Antibody variants against a Cytophagales receiver domain protein

The target is the cyclic-phosphate processing Receiver domain-containing protein from Cytophagales.

Target sequence: MTNYKLYIDDIRTPKTSGWVVVRSFDEFVYTIKRKGIPSEISFDHDLGWDYINNQEMKSGYDCAKWLVENDILIQNFNVHSANPVGAKNISCLLENFIRFKEKYEYA

Starting antibody Fv, with VH and VL each numbered sequentially: VH: EVQLVQSGAEVKKPGASVKVSCKASGYIFLNYSIHWVRQAPGQGLEWIGGIPPQSRLTVYRRKFQGRVTMTADTSTSTVYMELSSLRSEDTAVYYCARDEFDIGLSVWGQGTLVTVSS VL: DVQVTQSPSSLSASVGDRVTITCRSSQSLIDSDGKNSLSWYLHKPGKAPQLLIYEASNRASGVPDRFSGSGSGTDFTLTISSLQPEDFATYYCMQDYKAPLTFGQGTKVEIK

Modelled complex:
């Protein structure tokens, strides 16, 4: 059984050890598909600028949306983003999804 | 300001279907589930089901299973409830409500009267 | 299914009266966090239901302090300390401990 913690941030690395670090939405999705569901995720919101397409990269919120769309439950998470709106959006989405599943799939 | 605005009243015949809309504004639509509750004349409140807008985890009360479908359109921040094979006892005011983490059904739509008569 | 039962089904009271409505659950509503999964709603004819009390005892935003909730486990109470003319309505308790969500049958409060 593989058990790992996942840290999504385009620039920063975690101050503690034991994290797999991914730098984009695409790496986030790829890592989960290959390594399975992590025991914990730490999210940033702002994941940088796409200079090829002249737009923002997919965000930490997009990563959270992908988890919900694919019915992937992460009960242990935190948001390390300095963007308070982005951080709240990620937390609200995941917490409400967790509570919905708790009431309707595990009762 | 958080608001849920529902579609207008409907008159239907037995055996038909009805589709009621619930448009959300003032909050991040994907973050909260929407639940449907109805009240028939002279009766109490009855939960029908709930939908988290970004998920396939729509849940229905058993008595409505097979007759109700809830869907969400994220581009318009709108939830729909469709009830098929209508009967006269389905005559009710139908409400949508936002389920808020640790609080409950905190914000309600204005209600949609559905009348089923032959 | 979890059943919740209200008492009384109706009552008449005067402005200024203290009103008490009870709600009894067929099983304990205490969740894994130690919180009671019970809420109270006010419903007036022609209007949407309004959340009054959540987690048995917490007043929702904008709800006057004459409304209070108490109780734990299976027995819960809504109290209106001094009934006002605008308080005539039907009151419902609801459990959201587990699906299906269930409401009490309602208590109609009529102002004399």
């Amino acid at each position: 059984m593989t058990n790992y913690k996942l840290y999504i941030d385009d620039i920063r690395t975690p101050k503690t050890s034991g994290w797999v670090v991914v730098r984009s939405f695409d790496e986030f999705v790829y890592t989960i598909k290959r390594k399975g569901i992590p025991s914990e995720i730490s999210f940033d919101h702002d994941l940088g600028w796409d200079y090829i397409n002249n737009q923002e990269m997919k965000s930490g919120y997009d990563c959270a949306k992908w988890l919900v769309e694919n019915d992937i439950l992460i009960q242990n998470f935190n948001v390390h983003s300095a963007n308070p709106v982005g951080a709240k959006n990620i937390s609200c989405l995941l917490e409400n999804f967790i509570r919905f599943k708790e009431k309707y799939e595990y009762a | 300001e958080v608001q849920l605005v529902q579609s207008g009243a409907e008159v239907k015949k037995p055996g038909a279907s009805v589709k009621v809309s619930c448009k959300a504004s003032g909050y991040i639509f994907l973050n909260y589930s929407i639940h449907w509750v109805r009240q028939a004349p002279g009766q109490g409140l009855e939960w029908i089901g709930g939908i988290p807008p970004q998920s396939r985890l729509t849940v229905y009360r058993r008595k409505f299973q097979g007759r109700v479908t809830m869907t969400a359109d994220t581009s318009t921040s709108t939830v729909y409830m469709e009830l098929s094979s209508l009967r006269s006892e389905d005559t009710a005011v139908y409400y949508c409500a936002r389920d808020e983490f640790d609080i409950g059904l905190s914000v309600w739509g204005q209600g949609t009267l559905v009348t089923v008569s032959s | 299914d979890v059943q919740v039962t209200q008492s009384p089904s109706s009552l008449s009271a005067s402005v200024g009266d203290r009103v008490t409505i009870t709600c009894r659950s067929s099983q304990s509503l205490i969740d894994s966090d130690g919180k009671n999964s019970l809420s109270w709603y006010l419903h007036k004819p022609g209007k949407a239901p309004q959340l009054l009390i959540y987690e048995a005892s917490n007043r929702a935003s904008g709800v006057p302090d004459r409304f209070s909730g108490s109780g734990s486990g299976t027995d819960f109470t809504l109290t209106i300390s001094s009934l006002q003319p605008e308080d005539f309505a039907t009151y419902y308790c609801m459990q959201d401990y587990k699906a299906p969500l269930t409401f009490g049958q309602g208590t109609k409060v009529e102002i004399k």

Every structure and outcome here reflects a computed view of the interface, not a laboratory measurement.

Q: Is VH N31Y, in CDR-H1, bad news for binding?

A: Yes, predicted binding suffers. VH N31 hydrogen-bonds to target Y61, rests against C92 and L93, and bonds to N96 through its backbone. The tyrosine cannot be placed with confidence, which may mean that a ring fits poorly here. The starting design remains the parent sequence.

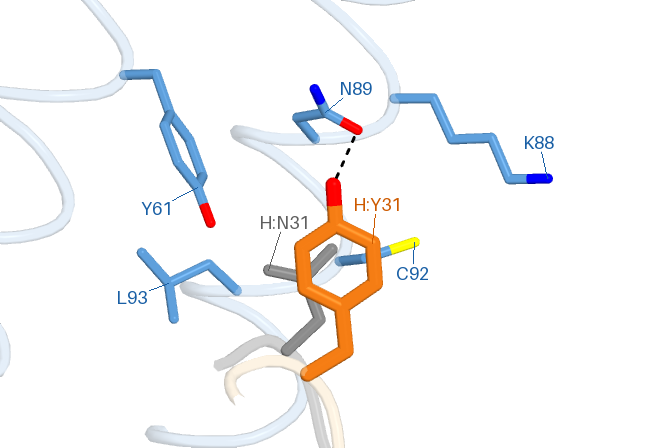
VH N31Y near target Y61, C92 and L93, with the old side chain gray, the new one orange and target residues blue. The close-ups each come from a single predicted structure, whose polar contacts are dashed; the text goes by what most predictions agree on, which may be fewer bonds.

Q: Characterise the effect of VH P52F, in CDR-H2, on binding to the target.

A: Strongly favourable: predicted binding improves greatly. The proline reaches only target F100, whereas phenylalanine lies against V68, L93, N96, F97 and F100. Filling this largely hydrophobic helical patch apparently outweighs the loss of a hydrogen bond from VH Q54 to target E69. This variant becomes the parent sequence.

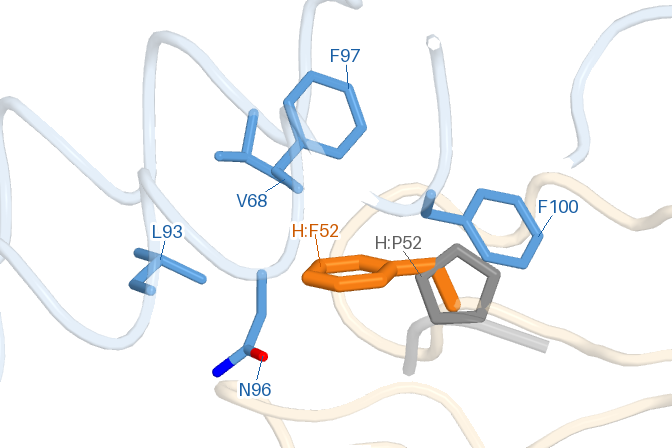
VH P52F with target V68, L93, N96, F97 and F100.

Q: Tell me whether the VL S37H variant, altered in CDR-L1, gains or loses affinity.

A: Neither; predicted affinity is about the same. The serine only grazes target K103, and histidine finds no lasting partner, so little seems to be at stake. The mutation is not kept.

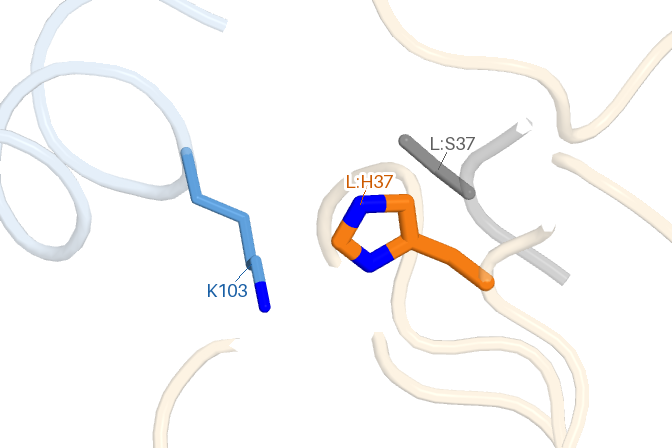
VL S37H with target K103.

Q: Do VH F52L and VH E100D together spell trouble for binding?

A: Yes, modelled binding weakens. Leucine retains target F97 and F100 but gives up V68, L93 and N96. In CDR-H3, the shorter aspartate loses the glutamate's faint contact with target N96 and R99. Poorer coverage of the hydrophobic patch is a plausible cause, although the two effects cannot be separated. Both mutations are dropped.

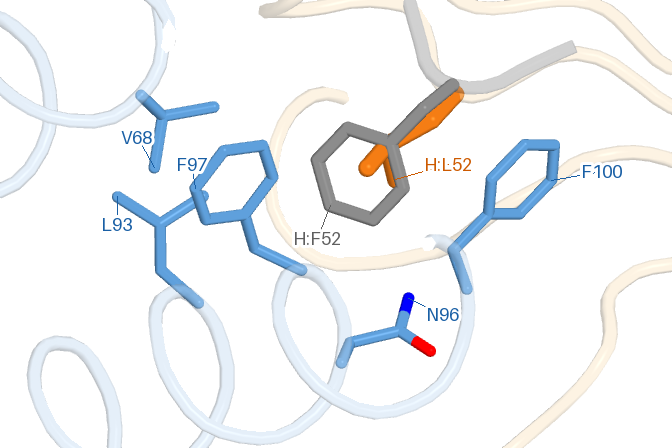
VH F52L with target V68, L93, N96, F97 and F100.

Q: How would you characterise VH Q54S, in CDR-H2, combined with VH F101H, in CDR-H3?

A: Favourable: predicted binding improves. The glutamine lies against target K65, V68 and L93 and bonds to the K65 backbone, while serine only skims that area. Histidine keeps the phenylalanine's contact with target E95 and its backbone hydrogen bond to N96, but no longer presses on N96 or R99. These thinner contacts do not explain the gain. Both mutations enter the parent sequence.

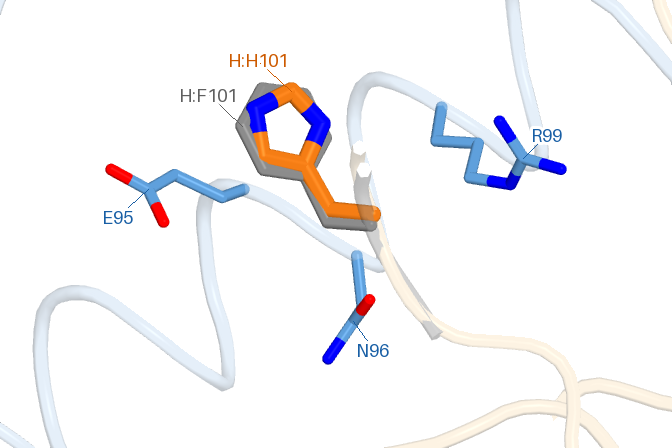
VH F101H with target E95, N96 and R99.

Q: Does the variant with VH S55D and V59Y, both in CDR-H2, gain or lose affinity?

A: It loses a great deal of predicted affinity. VH S55 sits against target V68 and F97, and aspartate there brings a negative charge close to target D71, probably causing repulsion. Tyrosine keeps the valine's contact with target Y104 but loses F100. Either mutation could contribute, and neither is kept.

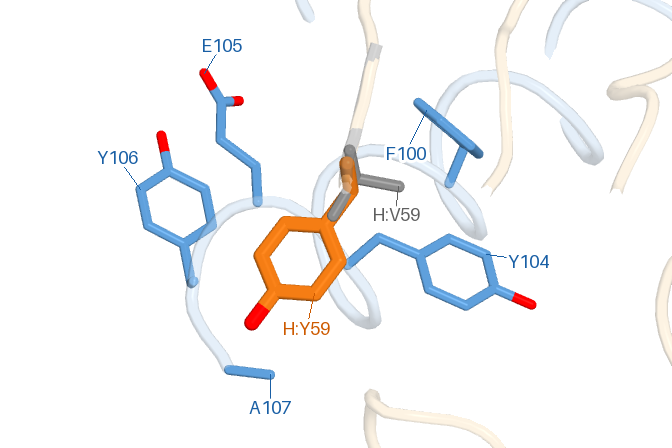
VH V59Y with target F100, Y104 and E105.

Q: Is pairing VH N31F with VH E100F bad news for binding?

A: Yes, predicted binding suffers badly. VH F31 still lies against target Y61, C92 and L93, but cannot make the asparagine's hydrogen bonds to Y61 and the N89 backbone. The new CDR-H3 phenylalanine makes no stable contact with the target. Lost polar bonds may account for part of the drop, and the parent sequence stands.

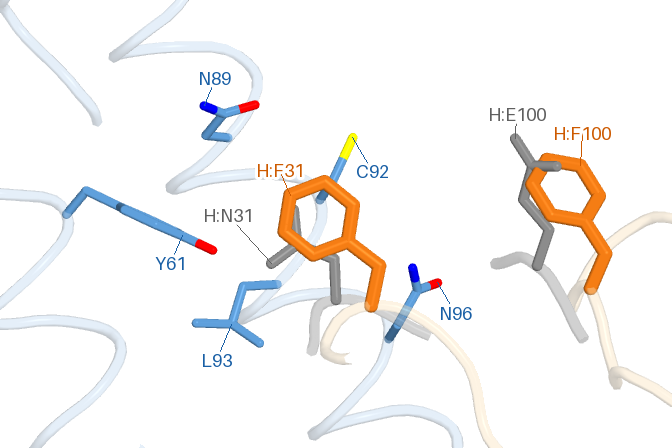
VH N31F and E100F with target Y61, N89, C92, L93 and N96.

Q: Characterise the effect of VL P100L, in CDR-L3.

A: Unfavourable: computed binding weakens. Leucine reaches target A107, whereas proline has no regular partner. Elsewhere, VH Y32 leaves target N96 and VL S37 loses a hydrogen bond to target K103. Proline's rigidity may help to position the surrounding loops, and it stays.

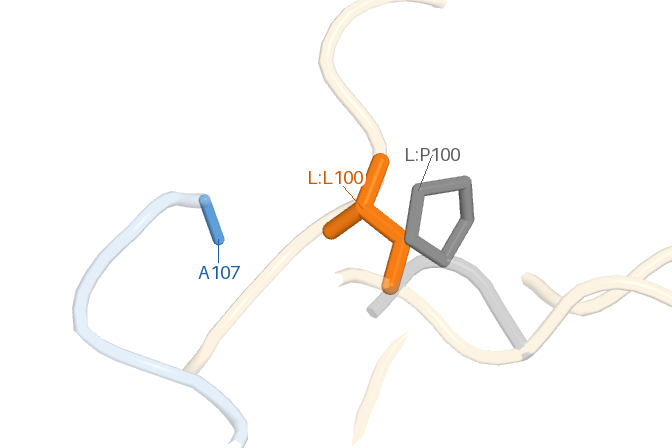
VL P100L with target A107.

Q: Tell me whether VH H35E, in CDR-H1, gains or loses affinity.

A: It loses predicted affinity. The histidine ring rests against target F100 and Y104, while glutamate offers only a hydrogen bond to Y104. VH D99 also switches its salt bridge from target R99 to K103. This aromatic surface seems to prefer a ring to a carboxylate, so histidine is retained.

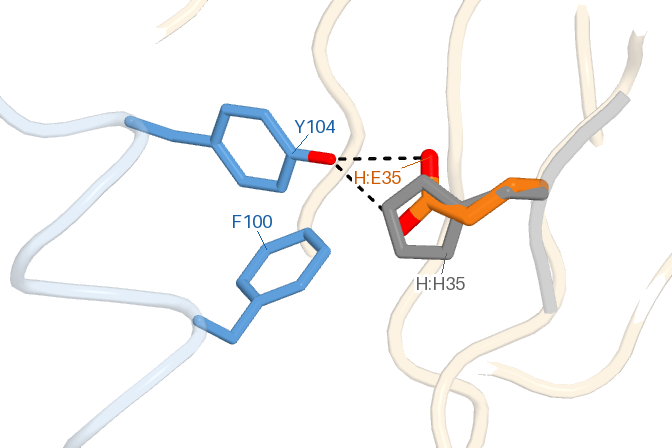
VH H35E with target F100 and Y104.

Q: Frankly, is VH L57K, in CDR-H2, bad news?

A: No, good news: predicted binding rises. Leucine touches target F97, whereas lysine extends along D71 and E105 and forms a salt bridge with D71. A positive charge probably suits this acidic edge of the site. The mutation joins the parent sequence.

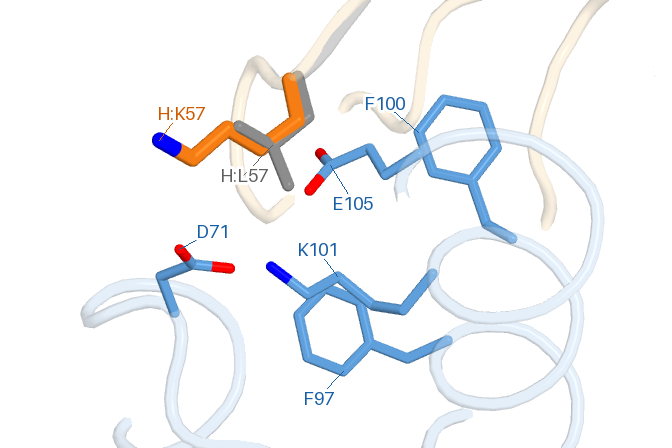
VH L57K with target D71, F97 and E105.

Q: Describe the effect of VH H101Y on binding.

A: Unfavourable: modelled binding suffers. Tyrosine preserves the histidine's contacts and also leans on target N96 and R99. Meanwhile VH D99 loses its salt bridge to target R99, although VL D31 gains one. The larger ring may disturb the arrangement around that arginine, and it is not adopted.

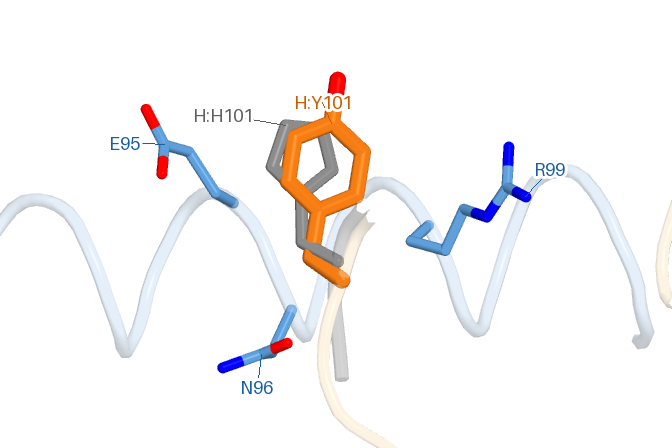
VH H101Y with target E95, N96 and R99.

Q: Does the VH H101T variant gain or lose affinity?

A: It is predicted to lose affinity. Threonine adds a hydrogen bond to target N96 and touches R99, but gives up E95. As with tyrosine, VH Y32 comes away from target N96. Since both a larger and a smaller residue fare worse, histidine may fit with less disturbance to its neighbours. It remains in the parent sequence.

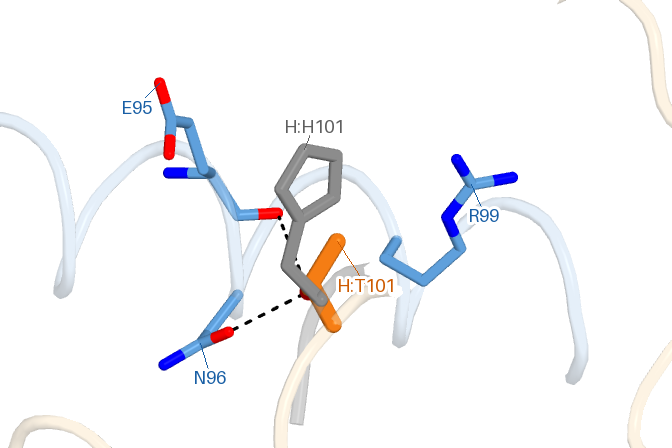
VH H101T with target E95, N96 and R99.

Q: Are VH S54L and the CDR-H3 mutation VH G104A bad news together?

A: No, predicted binding rises. Where serine hardly reaches the surface, leucine settles against target K65, V68, E69 and L93. Alanine, like the glycine before it, only brushes target R99. The added nonpolar contact is a reasonable explanation, but this variant does not isolate it. Both mutations are carried forward.

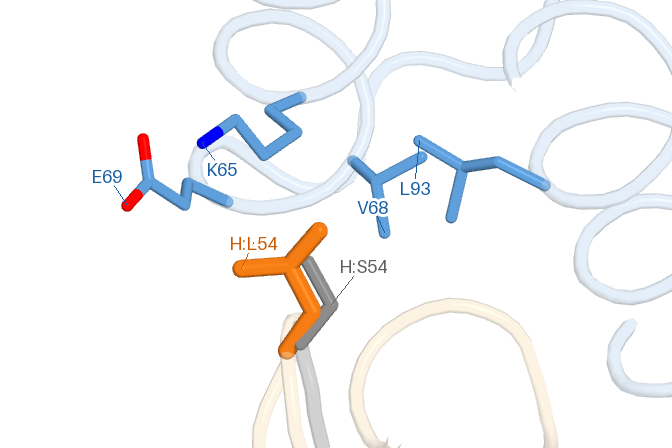
VH S54L with target K65, V68, E69 and L93.

Q: Characterise the combined effect of VH N31W and, in CDR-H2, VH G50Y.

A: Very unfavourable: predicted binding falls sharply. Tryptophan still hydrogen-bonds to target Y61 but loses the backbone bond to N96. The glycine only grazes target F100, while tyrosine reaches Y104, and VH framework residue W47 loses its own contact there. Added bulk at either position may displace neighbours. Neither mutation is kept.

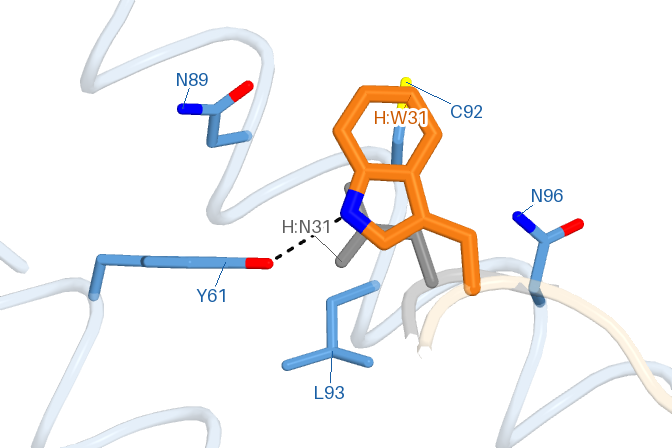
VH N31W with target Y61, N89, C92, L93 and N96.

Q: Tell me whether the variant with VH A104G and VL S37E gains or loses affinity.

A: Neither; computed affinity is essentially unchanged. VH position 104 stays at the fringe of target R99, and the glutamate turns a faint contact with target K103 into a salt bridge. The bridge may be worth little, or the two mutations may offset each other. The parent sequence is unchanged.

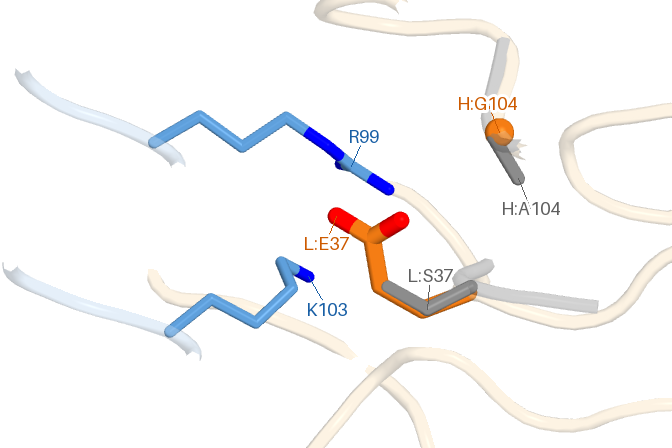
VL S37E and VH A104G with target R99 and K103.

Q: Does VH Y32H, in CDR-H1, together with VH V59Y spell trouble?

A: Yes, predicted binding suffers severely. Histidine trades the tyrosine's packing against target C92 and N96 for a hydrogen bond to N96. VH Y59 keeps target F100 and Y104 and adds a hydrogen bond to E105, but VH D99 loses its salt bridge to target R99. Both variants containing V59Y fare much worse, which casts suspicion on it, though it is never tested alone. The pair is dropped.

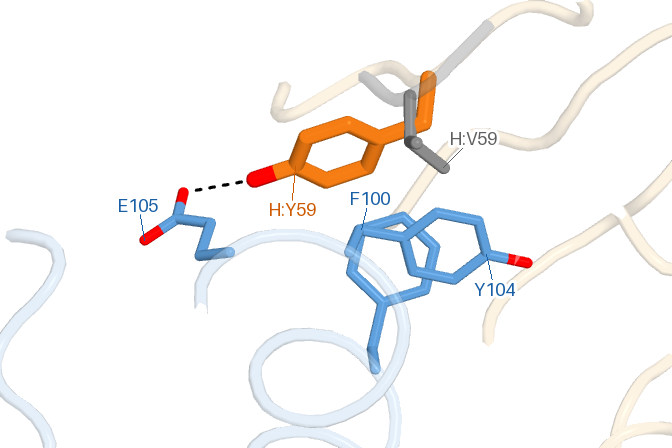
VH V59Y with target F100, Y104 and E105.

Q: What is the effect of VH F52N combined with VL Y97N, in CDR-L3?

A: Strongly unfavourable: modelled binding drops steeply. Of the patch that phenylalanine covers, asparagine retains only target F100, and VH N31 loses its backbone bond to target N96. VL position 97 just brushes target K103 with either residue. Uncovering the hydrophobic patch is the likelier cause, though the pairing leaves that unproven. The parent sequence stands.

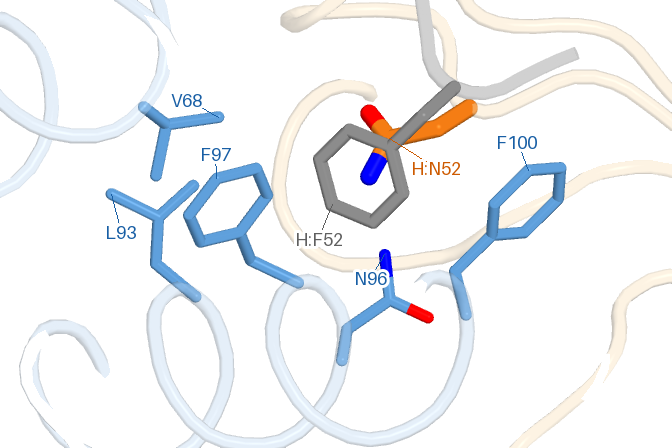
VH F52N with target V68, L93, N96, F97 and F100.

Q: Does the VL Y97M variant gain or lose affinity?

A: Neither; predicted affinity stays about level. Methionine, like tyrosine, makes only glancing contact with target K103, suggesting that this side chain is peripheral. The mutation is not carried forward.

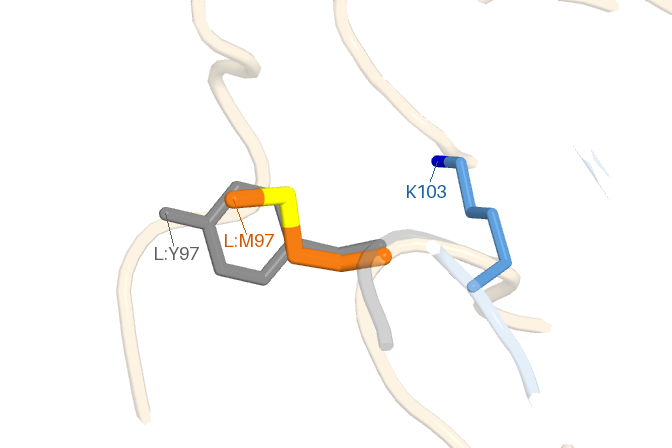
VL Y97M with target K103.

The best design overall carries VH P52F, Q54L, L57K, F101H and G104A, with VL unchanged. Its interface is modelled with confidence, and it is predicted to bind far better than the starting design.

Final sequence: VH: EVQLVQSGAEVKKPGASVKVSCKASGYIFLNYSIHWVRQAPGQGLEWIGGIFPLSRKTVYRRKFQGRVTMTADTSTSTVYMELSSLRSEDTAVYYCARDEHDIALSVWGQGTLVTVSS VL: DVQVTQSPSSLSASVGDRVTITCRSSQSLIDSDGKNSLSWYLHKPGKAPQLLIYEASNRASGVPDRFSGSGSGTDFTLTISSLQPEDFATYYCMQDYKAPLTFGQGTKVEIK

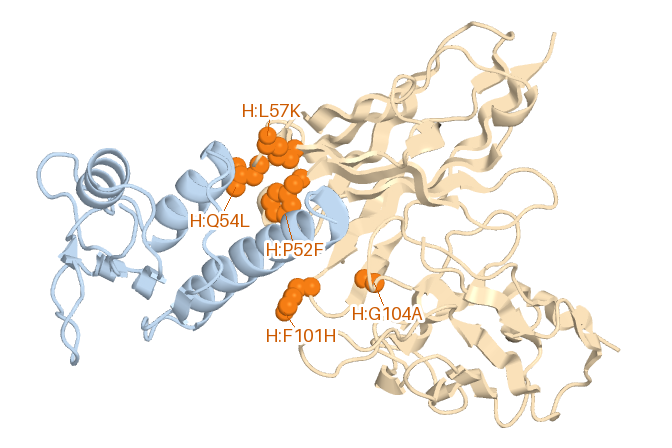
The final complex, with the target pale blue, the binder pale orange and side chains that differ from the start as orange spheres.

For this target, the predictions favour above all a phenylalanine at VH 52, covering the helical patch of target V68, L93, N96, F97 and F100. Beside it they favour a positive charge at VH 57, facing target D71. Leucine at VH 54 extends the nonpolar contact, although its benefit appears only alongside a second mutation.

The predictions also favour asparagine at VH 31 for its hydrogen bond to target Y61, histidine at VH 35 against target F100 and Y104, histidine at VH 101 beside target E95, and proline at VL 100. In the best design, VH Y32 covers target C92 and N96, VH W47 and V59 help to surround target Y104, and the acidic VH D99 and VL D96 pair with target R99. VL 37 and VL 97 appear more tolerant of change.

The modelled results argue against tyrosine at VH 31, glutamate at VH 35, and tyrosine or threonine at VH 101. With less certainty, because the mutations come in pairs, they also discourage other aromatic rings at VH 31, smaller side chains at VH 52, bulk at VH 50 or 59, and a negative charge near target D71. An extra hydrogen bond or salt bridge does not by itself ensure better predicted binding, especially when existing contacts are lost along the way.